A tryptophan sits among a crowd of arginines on one face of the target, a fibronectin type-III domain-containing protein from an Actinomycetes bacterium. The binder is a helical miniprotein of 89 residues. Every structure and effect on binding here is a model's guess, presumably a reasonable one, and none is measured.

Target: MWALGKYSIQTCWNPLVPVQGKTNRYRAYVYVAGTNTRVASCKGSASDIGCVVKGGGGKLSASTDYDVRVRARVQIAPRQVFWSLYTDPVRVTTAP

Starting binder: SNFFRNMSDKKLRNTFDFLADHLDDEGWSAKEVKEMAKANDVKEWKRIIRAFLKENGHPDSDAAVDEFLEIVFAKGLPIVIKKLEKAQQ

What happens when K10, in the binder's first helix, becomes glutamine? K10Q outperforms the start in silico and is kept. Both side chains rest against target G57, but the mutant adds two hydrogen bonds elsewhere, from binder N14 to that glycine's backbone and between the backbones of binder G27 and target R79. Shedding a positive charge may suit so basic a surface.

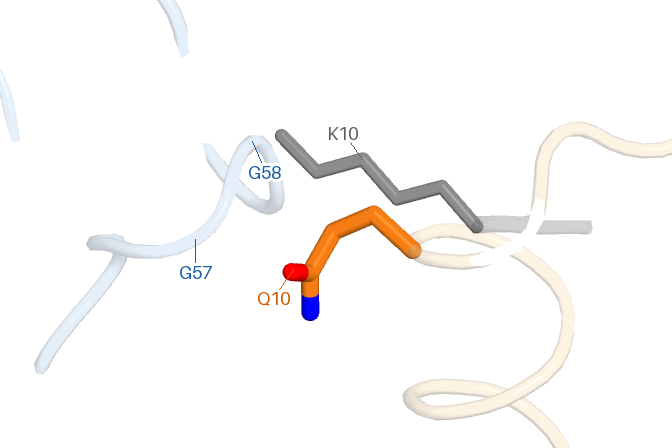
K10Q beside target G57 and G58, with the old side chain gray, the new one orange and target residues blue. Throughout, dashed lines are the polar contacts of just the one model drawn; the text goes by what most predictions agree on, which may be fewer bonds.

How does A87D, in the binder's fifth helix, fare? It is a predicted gain and joins K10Q in the best design so far. Alanine and aspartate both only graze target K43, so the contacts do not explain it, though longer-range charge attraction might.

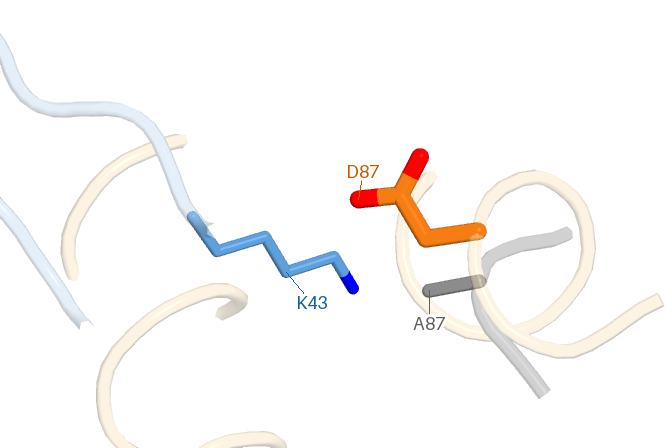
A87D with target K43.

Can isoleucine stand in for the binder's F18, in the first helix? F18I leaves predicted binding about level, so phenylalanine stays. The ring lies on target V39 and A40, whereas isoleucine lies on R38 and V39. Binder D17 gains a salt bridge with target K59, but binder E55 and N56 lose bonds to target R38, and the changes may cancel.

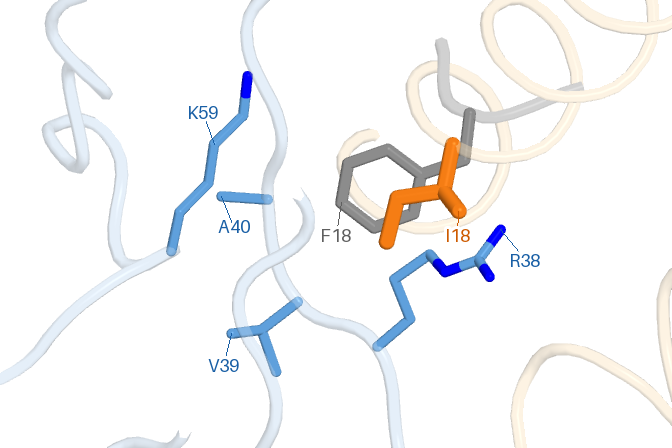
F18I with target R38, V39, A40 and K59.

What about G57T, in a loop of the binder? This swap is expected to hurt badly and is dropped. The glycine bonds backbone to backbone with target N36. Threonine still bonds to that backbone, but neighboring binder N56 loses its hold on target R38. The loop may need a shape that glycine adopts most easily.

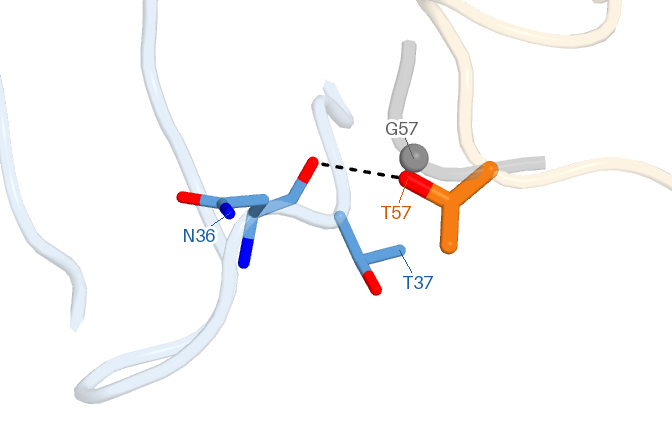
Binder G57T with target N36 and T37.

And if D24, in the binder's first helix, becomes threonine? D24T heavily underperforms in silico and is set aside. Aspartate forms salt bridges with target R25 and K43, plus a backbone hydrogen bond with R73. Uncharged threonine merely brushes the two arginines, and the missing bonds probably account for the drop.

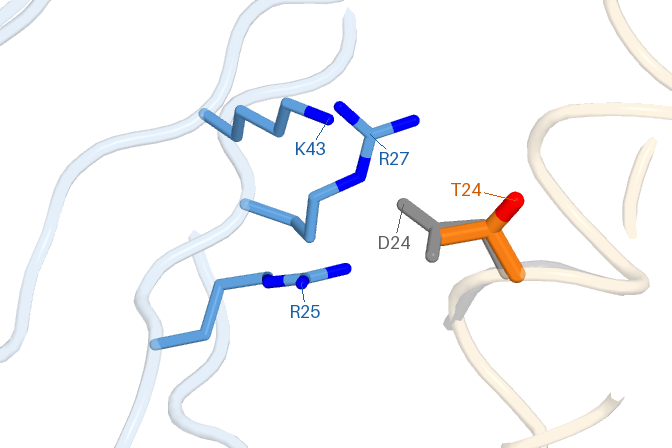
D24T with target R25, R27 and K43.

Next door, what does lengthening the binder's acid with D25E do? The model finds this mutant far less likely to bind, so aspartate remains. D25 pairs with target R25 and R27 and bonds through backbone to R73. Glutamate keeps R27 and reaches target Y29 and R71, but gives up R25 and R73. Placement of the charge seems to matter as much as its sign.

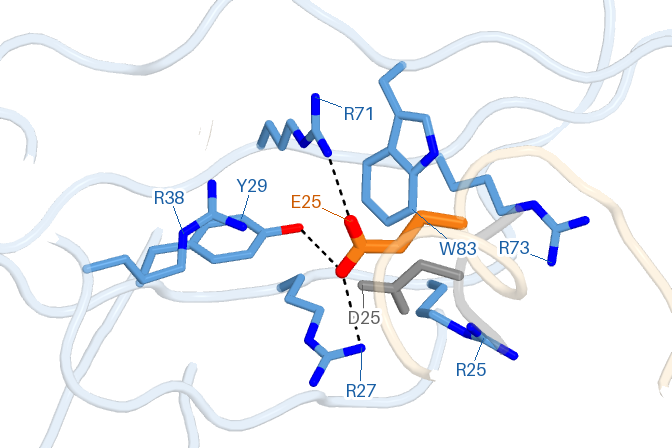
D25E with target R25, R27, Y29, R71, R73 and W83.

How does a tyrosine do at G27, in the loop after the binder's first helix? G27Y is a large predicted loss and is discarded. Glycine lightly touches target R73, Q75, P78, R79 and V81. Tyrosine hydrogen-bonds to target N24 and Q75 and leans on R73 and V81, yet binder W28 comes off target R79 and binder N14 off target G57. The added side chain may disturb the fit.

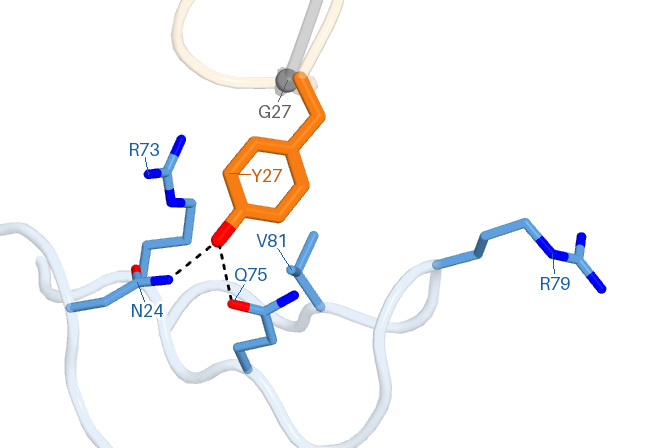
G27Y with target N24, R73, Q75, R79 and V81.

What does the same ring do in the binder swap G57Y? It is expected to reduce affinity sharply, and glycine is retained. Tyrosine rests on target N36 without the backbone bond, while binder Q10 and N14 both let go of the target's own G57. Two very different replacements fare alike, suggesting that glycine itself is what suits this loop.

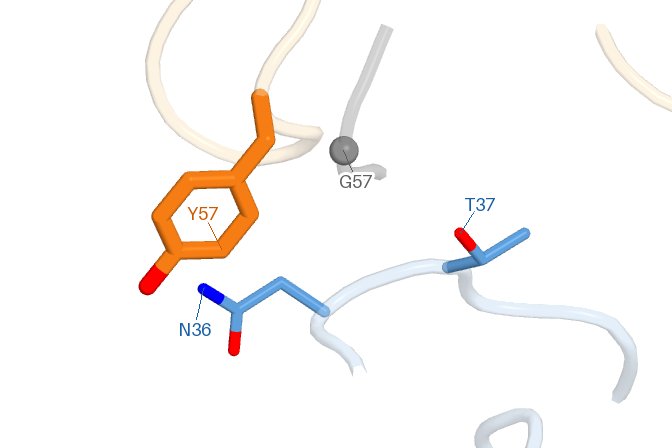
Binder G57Y with target N36 and T37.

Where does Q10P take the binder? It falls far behind in silico and is not adopted. Glutamine, in the best design so far, touches target G57 and hydrogen-bonds to its backbone. Proline makes no lasting contact, and binder N14 loses its bond there too. Proline cannot donate a hydrogen bond and may also distort the helix.

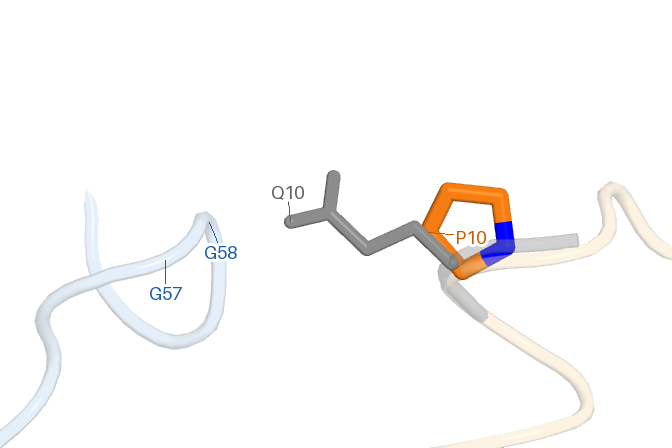
Q10P with target G57 and G58.

What would serine do at the binder's position 24? D24S is expected to hurt, though less than threonine, and is passed over. The salt bridges to target R25 and K43 disappear, but serine hydrogen-bonds to R25 and preserves the backbone bond with R73, which may soften the loss.

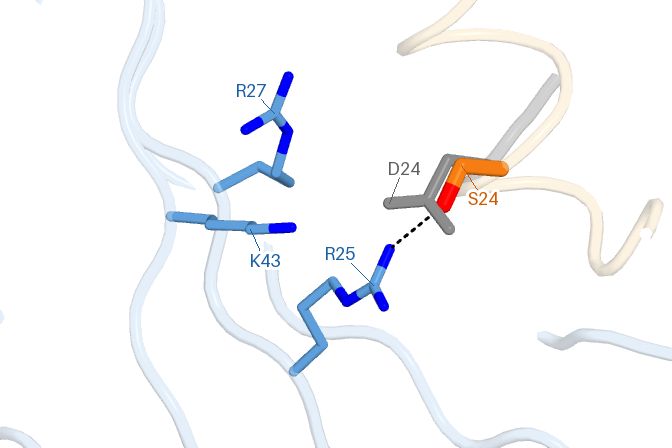
D24S with target R25, R27 and K43.

How about E26M, at the end of the binder's first helix? The mutant underperforms in silico, so glutamate stays. Its hydrogen bond to target W83 gives way to faint methionine contacts with target R79, Q80, V81 and W83. The cost could lie in that bond or in the lost negative charge.

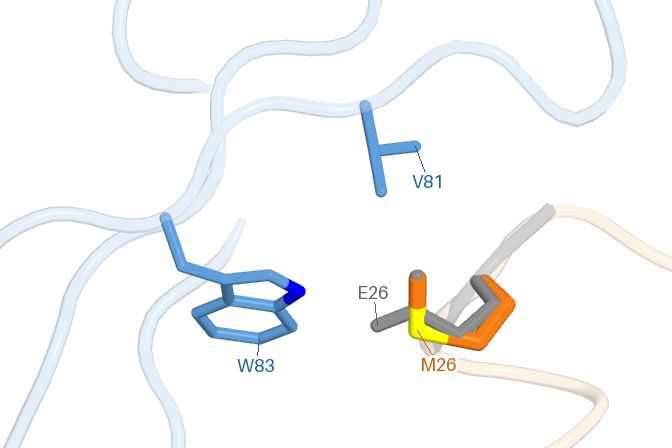
E26M with target V81 and W83.

What follows from the binder swap D24V? A steep predicted loss rules it out. Like threonine, valine only skims target R25 and R73, with neither aspartate's salt bridges nor its backbone bond. Both residues branch right next to the backbone, a shape that may fit poorly here.

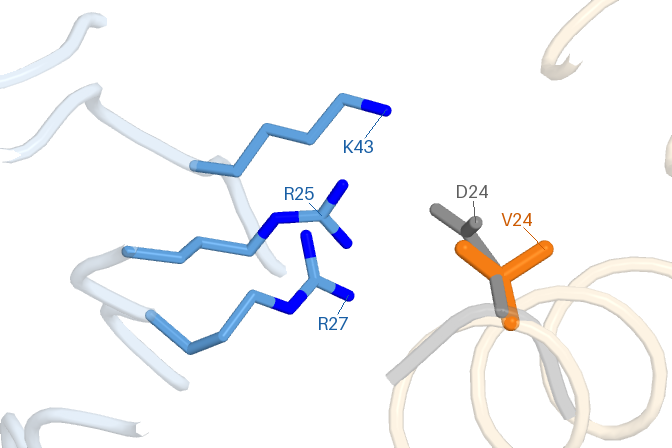
D24V with target R25, R27 and K43.

What does E32P do in the binder's second helix? By the model, it makes binding much less likely, and it is left behind. Glutamate lies against target R79 in a salt bridge, whereas the mutant cannot be placed on the target with confidence. The lost charge, a disrupted helix or both could be responsible.

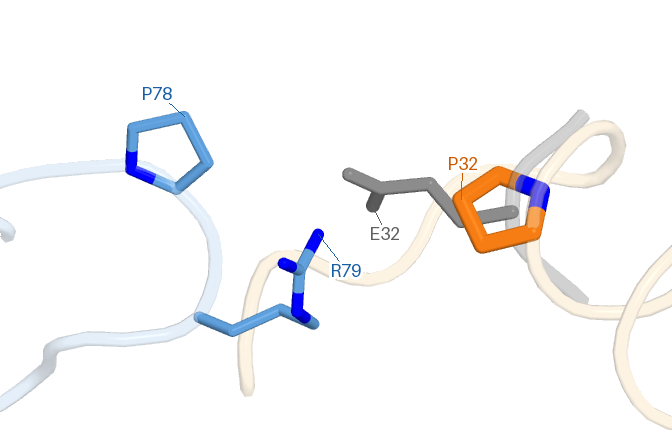
E32P with target P78 and R79, the mutant laid onto the earlier design's pose.

How does a large aromatic do in the binder swap D24W? It is expected to reduce affinity, less severely than valine, and is not kept. Tryptophan spreads over target R25, R27, K43, R73 and W83 and retains the backbone bond with R73. Aspartate's salt bridges vanish, however, as does the one from binder D25 to target R25. Broad contact apparently cannot replace the charge.

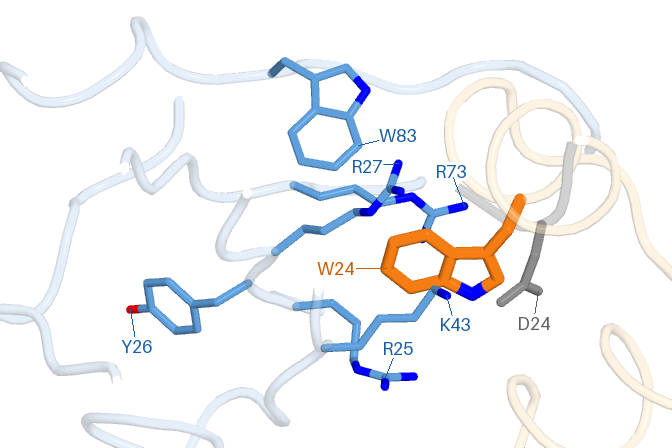
D24W with target R25, R27, K43, R73 and W83.

What comes of trimming the binder's first helix with N14A? The mutant trails far behind in silico, so asparagine remains. N14 bonds to the backbone of target G57 and rests on K59. Alanine holds neither, and binder Q10 stops packing on that glycine, suggesting that the two amides work together.

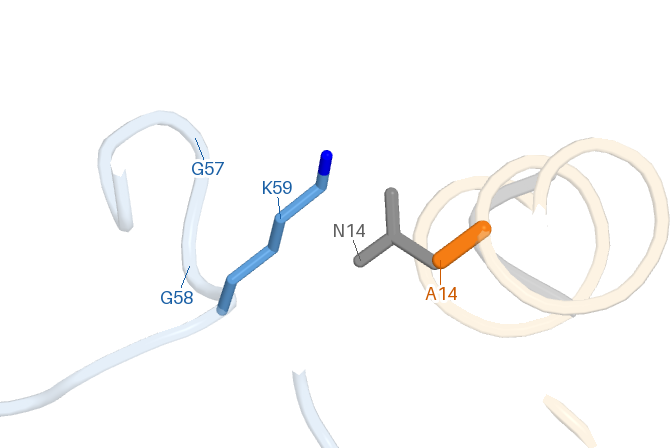
N14A with target G57, G58 and K59.

What difference does one methyl group make in the binder swap G27A? It brings a large predicted loss and is rejected. Alanine grazes nearly the same target residues as glycine, so the contacts offer little explanation. Taken with tyrosine, it suggests that this loop needs glycine's backbone freedom or has no room for a side chain.

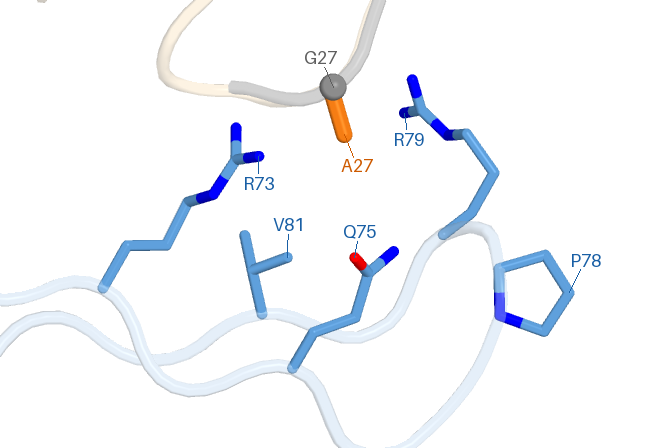
G27A with target R73, Q75, P78, R79 and V81.

What if E55K reverses a charge in the binder's third helix? This is expected to hurt greatly and goes no further. Glutamate bridges target R38 and R71, while lysine finds no stable partner. Binder N56 and G57 also lose their backbone bonds to target R38 and N36, plausibly because the arginines repel the segment.

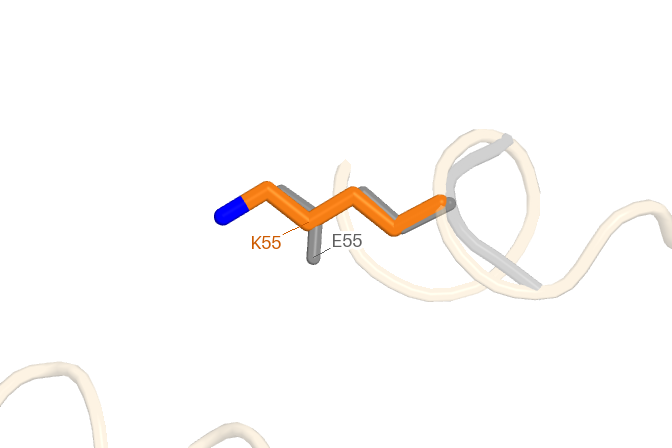
E55K, with the old binder laid onto the new pose and no target residue close enough to draw.

How does leucine compare in the binder swap F18L? It is expected to enhance affinity and is carried forward. Leucine keeps phenylalanine's contacts with target V39 and A40 and adds R38. As with isoleucine, binder D17 pairs with target K59 and binder E26 loses its bond to target W83, so that bond seems dispensable. Unlike isoleucine, leucine preserves the A40 contact and the binder's bonds to R38, which may explain its advantage.

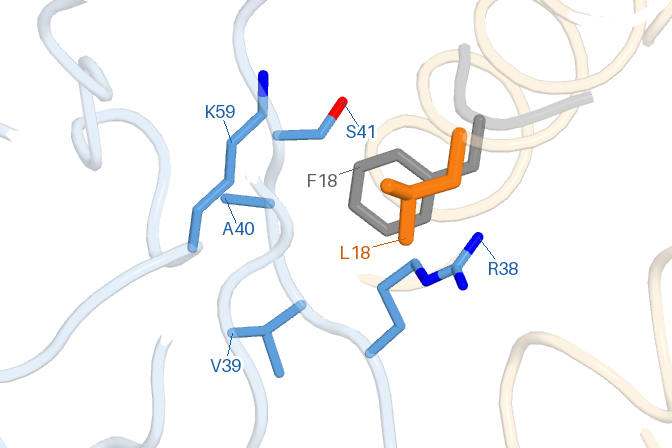
F18L with target R38, V39, A40, S41 and K59.

What about D17Y, one residue earlier in the binder? Predicted binding is essentially unchanged, and aspartate stays. Its salt bridge with target K59 becomes a glancing tyrosine contact, so that pair probably contributes little.

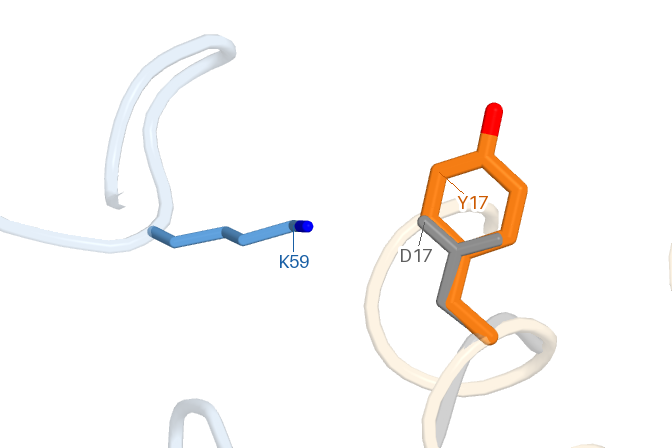
D17Y with target K59.

The best design overall combines K10Q, A87D and F18L. It far outperforms the start in silico, and its interface is predicted with confidence.

Final binder: SNFFRNMSDQKLRNTFDLLADHLDDEGWSAKEVKEMAKANDVKEWKRIIRAFLKENGHPDSDAAVDEFLEIVFAKGLPIVIKKLEKDQQ

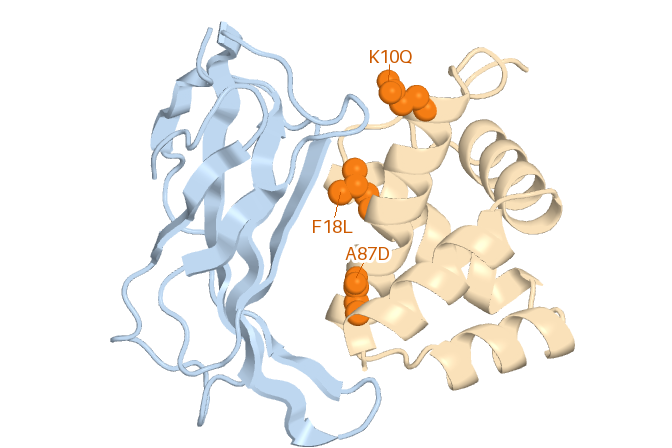
The final complex, with the target pale blue, the binder pale orange and side chains that differ from the start as orange spheres.

The predictions favor a binder that meets this positive surface with precisely placed acids. Binder D24 and D25 engage target R25 and R27, with D24 also reaching K43, while binder E55 bridges target R38 and R71 and binder E32 pairs with target R79. The model also prefers acids at binder positions 26 and 87, for less obvious reasons. It favors neutral amides at 10 and 14, bonded to the backbone of target G57, leucine at 18 over target R38, V39 and A40, and glycine at binder loop positions 27 and 57. Position 17 appears more forgiving. By these predictions, the things to avoid are proline in the contacting helices, positive charge facing the arginines, a longer acid at 25, and any uncharged residue at 24, especially one branched next to the backbone.